# Fitting a helical minibinder to a bacterial cytotoxin

How can a small protein grip a surface that is greasy in one place and charged right beside it? The site on this cytotoxin from Thermodesulfobacteriota sets tryptophan, tyrosine and proline rings next to arginines and lysines. Rings offer nonpolar surface to bury, while charges that give up water need polar partners in return.

Target sequence: MKHRFTRRFEKAYARLPEDVKGLFDKKLNQFLQNPWYPSFRTKRIRSTGNVWEARLTKKYRFTFEINQDVIIFRNIGSHDIIDGEKD

Starting binder, 90 residues: DEDLDEDERAMARAIVTFGLKQAQEIAAKLDKPETKRVLRRERKRWKKLFDENLKELDDLDDPEEARSYKRIYRIAFRILMKILRELEAQ

Co-folded model of the target and the binder:
């Protein structure tokens, strides 16, 4: 699965604790092969057309959209990022 | 078909679209007699992912959430498997 990171995601990723960065990097290929794996708890964000959330840890989430054959990673951080996707 | 709410239907559609798009890319890049073999392999791969997802639902701590994912996966994978079999038969 092809993927891209938005500038917003890159800035948010840079501010994460190093252990959280490492965890995301470790899980990235798993996610790209099976975004629907149950531990990711993948859900569409209500009131958005095509923005999804996934769980990295109890505290950390990331958001993405699927555009044809590309996953576009939009943001990563605490649960608060979900509200930021709801314009 | 099933008693899916709007969010559950959106996820089922996303799973089907995700799998279908991958299969279409395979078909578009292969003009060989090997297309059937590759599509059969893709169908088997999705079946394995489906079985793994169902197995892992037993580890979720919220039974209602697990039932919701189960409904989604059953419908989405049934549809995707049907489409992949039809593509393989062409």
């Amino acid at each position: 699965m092809k993927h891209r990171f938005t500038r917003r995601f890159e800035k948010a990723y840079a501010r994460l604790p190093e252990d959280v960065k490492g965890l995301f990097d470790k899980k990235l290929n798993q996610f790209l092969q099976n975004p629907w794996y149950p531990s990711f708890r993948t859900k569409r964000i209500r009131s958005t057309g095509n923005v999804w959330e996934a769980r990295l840890t109890k505290k950390y989430r990331f958001t993405f959209e699927i555009n044809q054959d590309v996953i576009i990673f939009r943001n990563i951080g605490s649960h608060d990022i979900i509200d930021g996707e709801k314009d | 078909d099933e008693d899916l709410d709007e969010d559950e239907r959106a996820m089922a559609r996303a799973i089907v679209t995700f799998g279908l798009k991958q299969a279409q890319e395979i078909a578009a890049k292969l003009d060989k007699p090997e297309t059937k073999r590759v599509l059969r392999r893709e169908r088997k791969r999705w079946k394995k992912l489906f079985d793994e997802n169902l197995k892992e639902l037993d580890d979720l701590d919220d039974p209602e959430e697990a039932r919701s994912y189960k409904r989604i996966y059953r419908i989405a994978f049934r549809i995707l498997m049907k489409i992949l079999r039809e593509l393989e038969a062409q």

At the start, the binder's first helix lies against target Trp36 and Trp52, and its second covers target Tyr37 and Pro38. Acidic binder residues meet target Arg41, Lys43, Arg44 and Arg46.

All structures and effects here are computed by a predictive model, and none is measured. Each step mutates the best binder so far, called the reference, and is compared with it.

## Step 1: A14I and Y69W

Should A14I with Y69W be avoided? Yes, predicted binding drops.

In the reference, binder Ala14 sits against target Trp36 and Trp52, while binder Tyr69, in the third helix, rests on target Arg41 and hydrogen-bonds to the backbone of Arg41 and Thr42. The variant cannot be placed reliably, so its contacts are unknown. Crowding or the loss of the tyrosine hydroxyl could be responsible. The reference stands.

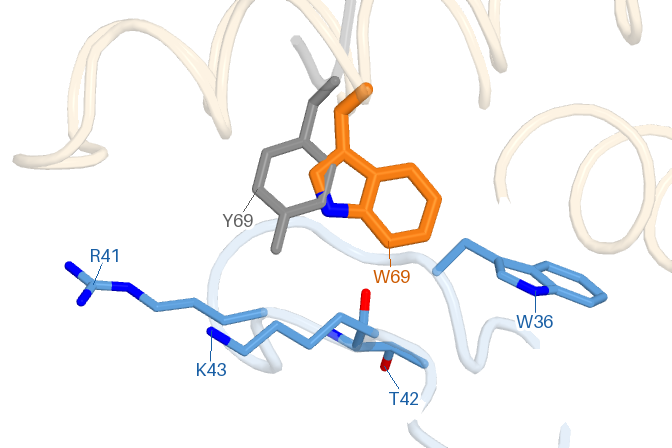
Y69W near target Trp36, Arg41, Thr42 and Lys43, with the old side chain in gray, the new one in orange and target residues in blue. In every panel, a dashed line is a polar contact in that particular model; the text goes by what most predictions agree on, which may be fewer bonds.

## Step 2: M11I and D61E

What is the binding outcome of M11I with D61E? A predicted reduction.

Binder Met11 lies against target Trp36 and Trp52, and binder Asp61, in a loop, forms a salt bridge with target Arg41. No dependable complex emerges for the variant. Glutamate keeps the charge, whereas isoleucine branches close to the backbone and may fit the rings poorly, but the effects cannot be separated. Neither mutation is kept.

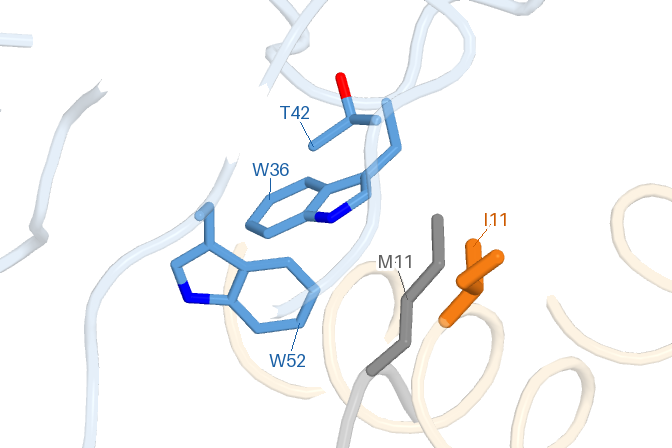
M11I beside target Trp36, Thr42 and Trp52.

## Step 3: I15V and K21R

If I15V and K21R were the only differences from the reference, would binding remain the same? Yes, it is predicted to stay about level.

In the binder's first helix, Val15 touches target Trp36 as isoleucine does. Binder Lys21 lies against target Gln68 and Asp69, but arginine only grazes Gln68. Elsewhere, binder Phe18 gains target Gln33, and binder Glu56 loses its hydrogen bond to target Tyr37. These changes may be minor or may cancel, and the reference is unchanged.

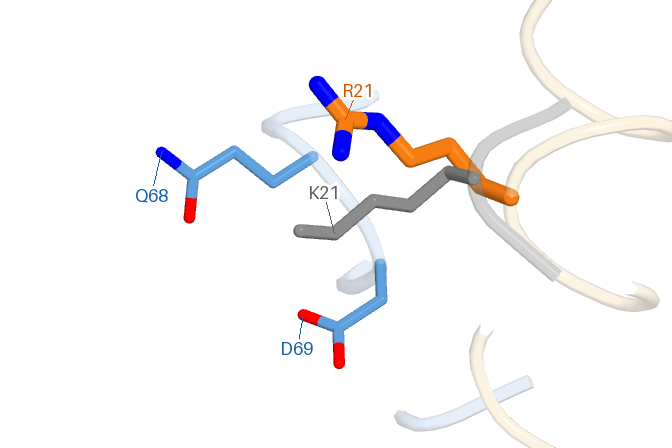
K21R near target Gln68 and Asp69.

## Step 4: A14L and L60Q

What is the verdict on A14L with L60Q? Neutral, by prediction.

Binder Leu14 keeps alanine's contacts with target Trp36 and Trp52 and also reaches Ile66, so there appears to be room for a larger side chain. Binder loop position 60 only brushes the region around target Pro38 and Arg41, as either leucine or glutamine. Meanwhile, binder Phe18 loses target Pro35, which may offset the added packing. The pair is left behind.

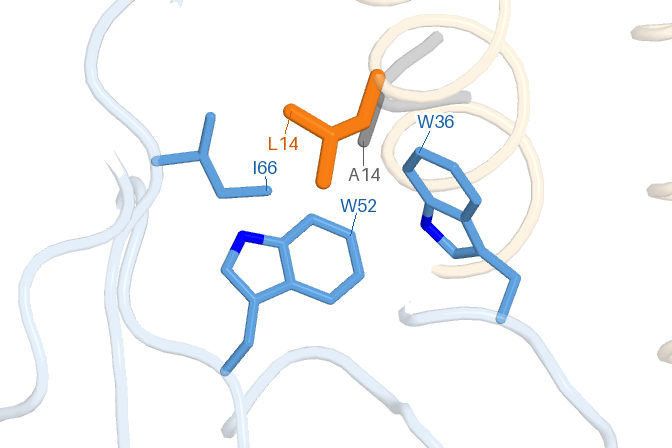
A14L with target Trp36, Trp52 and Ile66.

## Step 5: M11A and N53R

Is binding enhanced by M11A with N53R? No, it is predicted to be greatly diminished.

Alanine removes most of the side chain that binder position 11 presents to the target tryptophans. Binder Asn53, in the second helix, hydrogen-bonds to target Asn34 and the Trp36 backbone and touches Pro38. Arginine there brings bulk and positive charge toward an already basic target. Either could hurt, but the variant's placement is too uncertain to tell. Both are discarded.

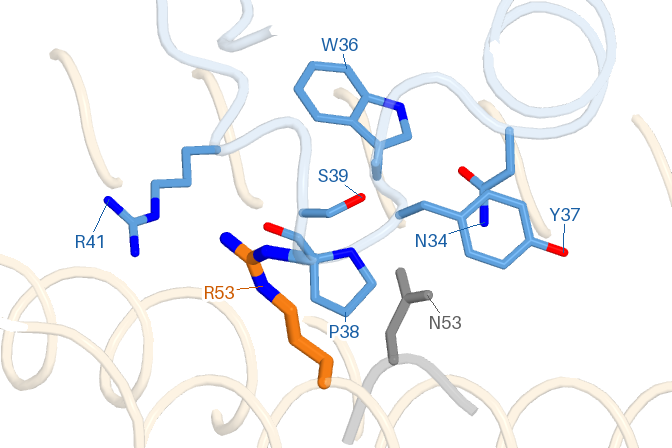
N53R near target Asn34, Trp36, Tyr37 and Pro38.

## Step 6: D7E and M11L

With D7E and M11L, would the binder hold the target more firmly? Yes, more firmly in the model.

Binder Glu7, in the first helix, keeps aspartate's salt bridges to target Arg44 and Arg46, and its longer chain now packs against them too. Binder Leu11 retains Trp36 and Trp52, perhaps with less flexibility to give up than methionine. New salt bridges join binder Lys21 to target Asp69 and binder Asp61 to target Lys58, although binder Asn53 loses its hydrogen bond to target Asn34. The gain belongs to the pair, which becomes the reference.

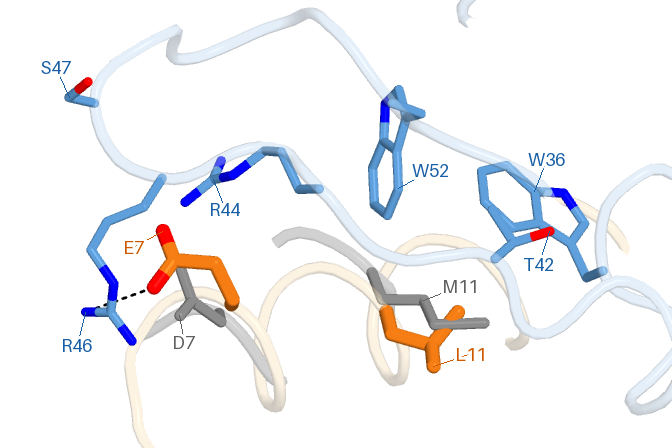
M11L and D7E with target Trp36, Arg44, Arg46 and Trp52.

## Step 7: L11I and Y69L

Should L11I with Y69L be avoided? Yes, predicted binding drops sharply.

Isoleucine shifts the branch point of binder Leu11 where it meets target Trp36 and Trp52. Leucine at binder position 69 lacks the hydroxyl that tyrosine offers the target Arg41 backbone. The model finds no trustworthy arrangement, so both remain suspects and neither is kept.

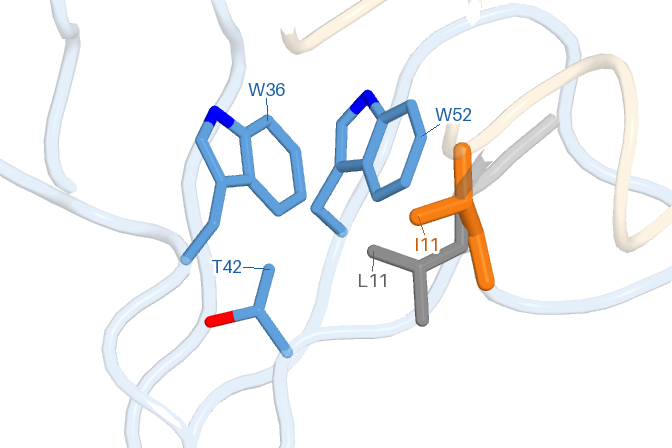
L11I beside target Trp36, Thr42 and Trp52.

## Step 8: L11T

What is the binding outcome of L11T alone? A large predicted reduction.

Binder Thr11 still touches target Trp36 but no longer reaches Trp52. The salt bridges to target Asp69 and Lys58 also disappear. This single mutation shows that position 11 matters: a short, polar side chain branched near the backbone seems unable to span the rings as leucine or methionine does. Leu11 stays.

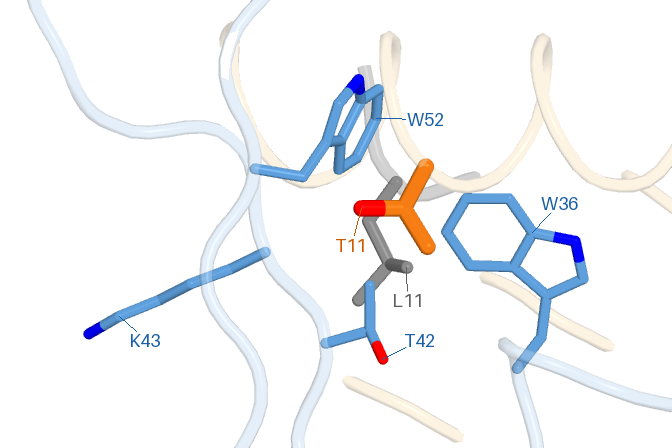
L11T with target Trp36, Thr42, Lys43 and Trp52.

## Step 9: L57F and Y69K

If only L57F and Y69K differed from the reference, would binding remain the same? No, it is expected to decrease.

Binder Phe57, in the second helix, covers target Pro38 as leucine does. Binder Lys69 hydrogen-bonds to the target Thr42 backbone but gives up tyrosine's packing and hydrogen bond at Arg41. Replacing a ring with a positive charge beside an arginine is the likelier cause, though it is not tested alone. The reference holds.

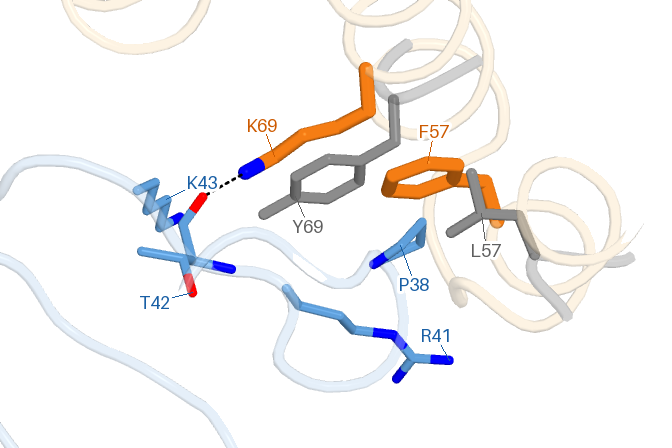
Y69K and L57F with target Pro38, Arg41, Thr42 and Lys43.

## Step 10: E7S and N53L

What is the verdict on E7S with N53L? Strongly detrimental, according to the prediction.

Serine has neither the charge nor the reach with which binder Glu7 engages target Arg44 and Arg46. Leucine replaces binder Asn53 against target Pro38. Losing the salt bridges is a plausible cause, but without a reliable complex leucine cannot be cleared. The pair is rejected.

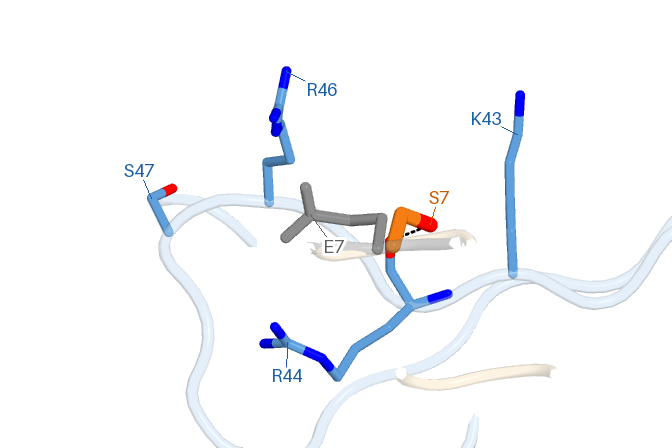
E7S near target Lys43, Arg44, Arg46 and Ser47.

## Step 11: D5K and L57E

Is binding enhanced by D5K with L57E? No, the model has it diminished.

Binder loop position 5 makes no lasting target contact as either residue. Binder Glu57 loses leucine's contact with target Pro38, and salt bridges to target Arg44 and Lys58 vanish elsewhere. A carboxylate probably prefers water to a proline ring, although D5K could also weaken long-range attraction to the basic target. Neither carries forward.

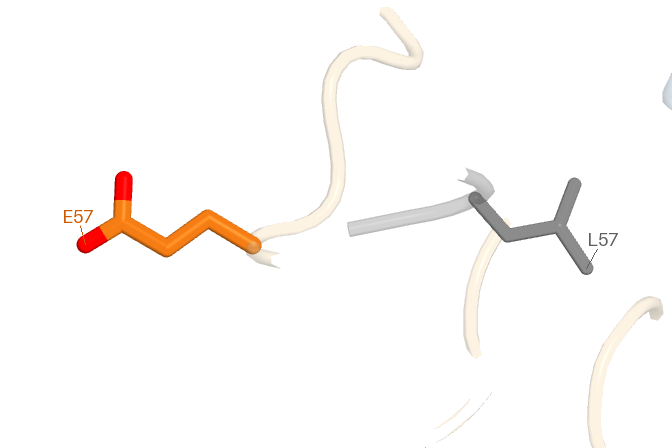
L57E, with the old binder laid onto the new pose and no target residue close enough to draw.

## Step 12: E56V

With E56V, would the binder hold the target more firmly? Yes, a firmer hold is predicted.

In the current reference, binder Glu56 merely skims target Ser39. Valine packs against Tyr37, Pro38 and Ser39, and binder Asp61 regains its salt bridge to target Arg41. A compact nonpolar group seems to suit these rings better than a little-used charge. The gain is due to this mutation alone, and it joins the reference.

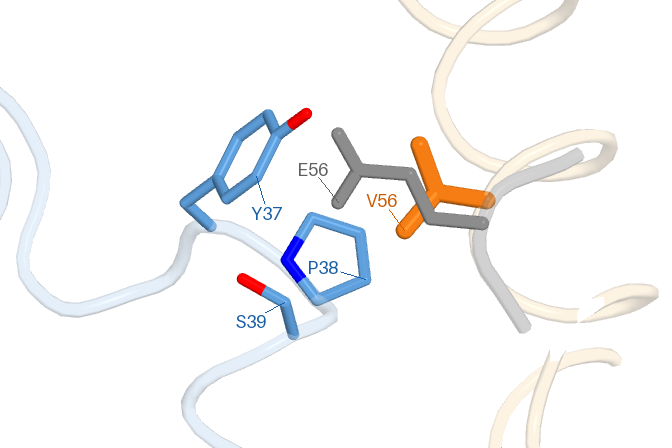
E56V with target Tyr37, Pro38 and Ser39.

## Step 13: E6D and A14I

Should E6D with A14I be avoided? Yes, computed binding falls steeply.

Binder Glu6, in the first helix, forms a salt bridge with target Arg44, which the shorter aspartate hardly reaches. Binder Ile14 still contacts target Trp36 and Trp52, but its neighbours shift and the salt bridge to target Asp69 is lost. Leucine is tolerated here in step 4, so isoleucine's shape is more suspect than its size, though E6D may account for the loss. Both are dropped.

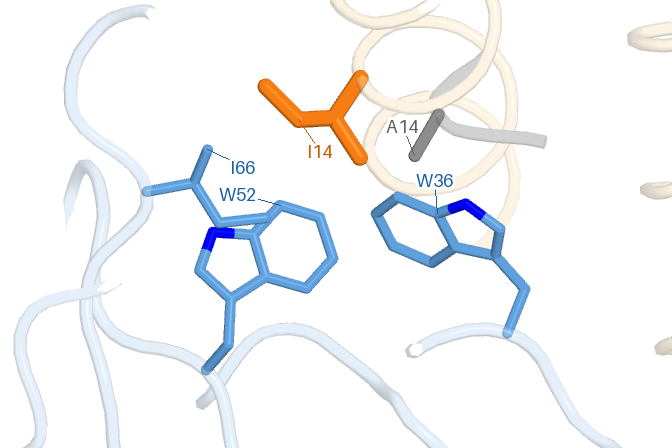
A14I with target Trp36, Trp52 and Ile66.

## Step 14: K21T and N53M

What is the binding outcome of K21T with N53M? A predicted improvement.

Binder Thr21 gives up lysine's salt bridge to target Asp69 and makes no persistent contact. Binder Met53 extends asparagine's packing from target Pro38 to Tyr37. Binder Glu52 also gains a hydrogen bond to Tyr37, and binder Tyr73 now packs against target Trp36. Methionine's flexible nonpolar chain is the likelier contributor, but only the pair is tested. It becomes the reference.

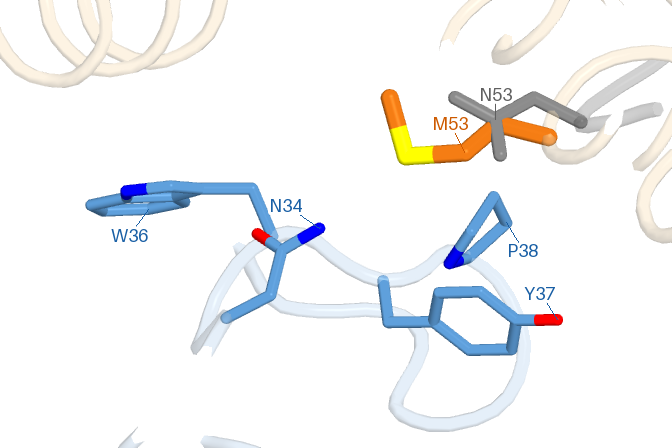
N53M with target Asn34, Trp36, Tyr37 and Pro38.

## Step 15: E7D and L60F

If E7D and L60F were the only differences, would binding remain the same? Yes, the prediction is about unchanged.

Binder Asp7 keeps the salt bridge to target Arg44 but loses glutamate's packing on Arg46. Binder Phe60 settles against target Pro38 and Arg41, where leucine makes little contact, while binder Asp61 loses its salt bridge to Arg41. Gains and losses may balance, and the reference stays.

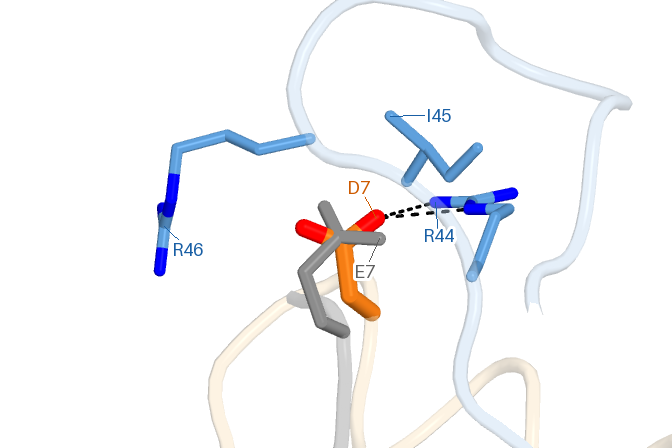
E7D with target Arg44, Ile45 and Arg46.

## Step 16: E7W

What is the verdict on E7W? It is predicted to be detrimental.

Binder Trp7 rests on target Lys43, abandoning glutamate's packing on Arg44 and Arg46 and its salt bridge to Arg44. Aromatic rings can pair with cations, but here that seems a poor substitute for a carboxylate. Glu7 remains.

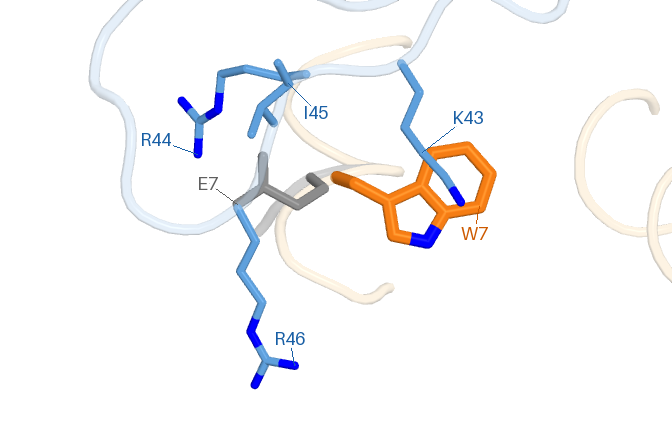
E7W with target Lys43, Arg44, Ile45 and Arg46.

## Step 17: L49H and E52K

Is binding enhanced by L49H with E52K? No, it is expected to be diminished.

In the binder's second helix, Leu49 only brushes target Asn34, and histidine makes no stable contact. Lysine at binder position 52 loses glutamate's hydrogen bond to target Tyr37. That loss and the charge reversal offer the simplest explanation, though L49H may contribute. Neither is kept.

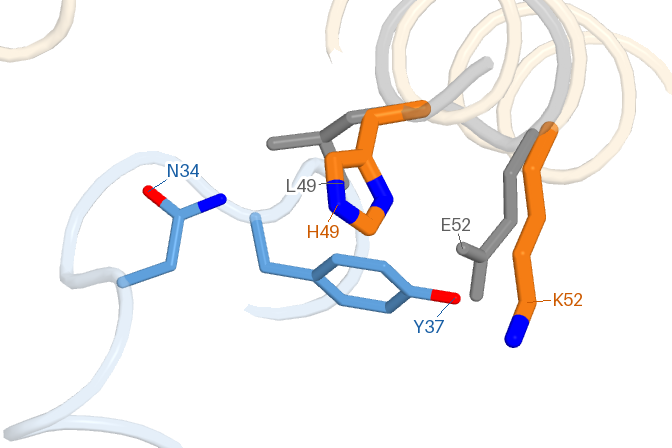
E52K and L49H with target Asn34 and Tyr37.

## The resulting binder

The best design is the reference from step 14, carrying D7E, M11L, K21T, N53M and E56V. It is predicted to bind far better than the starting binder, and its interface is modelled with confidence.

Final sequence: DEDLDEEERALARAIVTFGLTQAQEIAAKLDKPETKRVLRRERKRWKKLFDEMLKVLDDLDDPEEARSYKRIYRIAFRILMKILRELEAQ

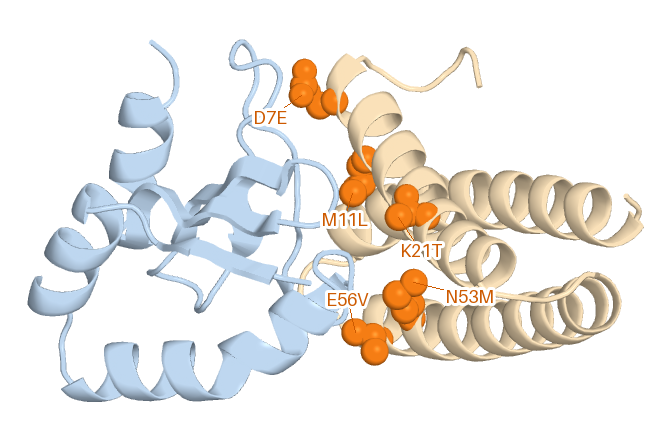
The final complex, with the target in pale blue, the binder in pale orange and side chains that differ from the start as orange spheres.

## What this target wants

The predictions favor nonpolar cover for the target's rings. Binder Leu11 and Ala14 meet target Trp36 and Trp52, with Ile15 and Phe18 adding to the cover of Trp36. Position 11 appears to need a nonpolar chain with reach, such as leucine or methionine. Binder Met53 and Val56 cover target Tyr37 and Pro38, with Leu57 also on Pro38.

Around this core, the predictions favor acids and hydrogen-bonding groups. Binder Glu6 and Glu7 pair with target Arg44, Asp61 and Glu65 with Arg41, and Glu52 with Tyr37. Binder Tyr69 and Tyr73 combine ring packing with hydrogen bonds to the target backbone at Arg41 and Trp36. The salt bridge to target Asp69 appears dispensable.

The clearest things to avoid are threonine at binder position 11 and tryptophan at 7, each predicted to hurt on its own. Paired mutations also argue, less firmly, against isoleucine at 11 or 14, shortening Glu6, putting a charge at 57, placing positive residues at 52 or 53, and replacing Tyr69.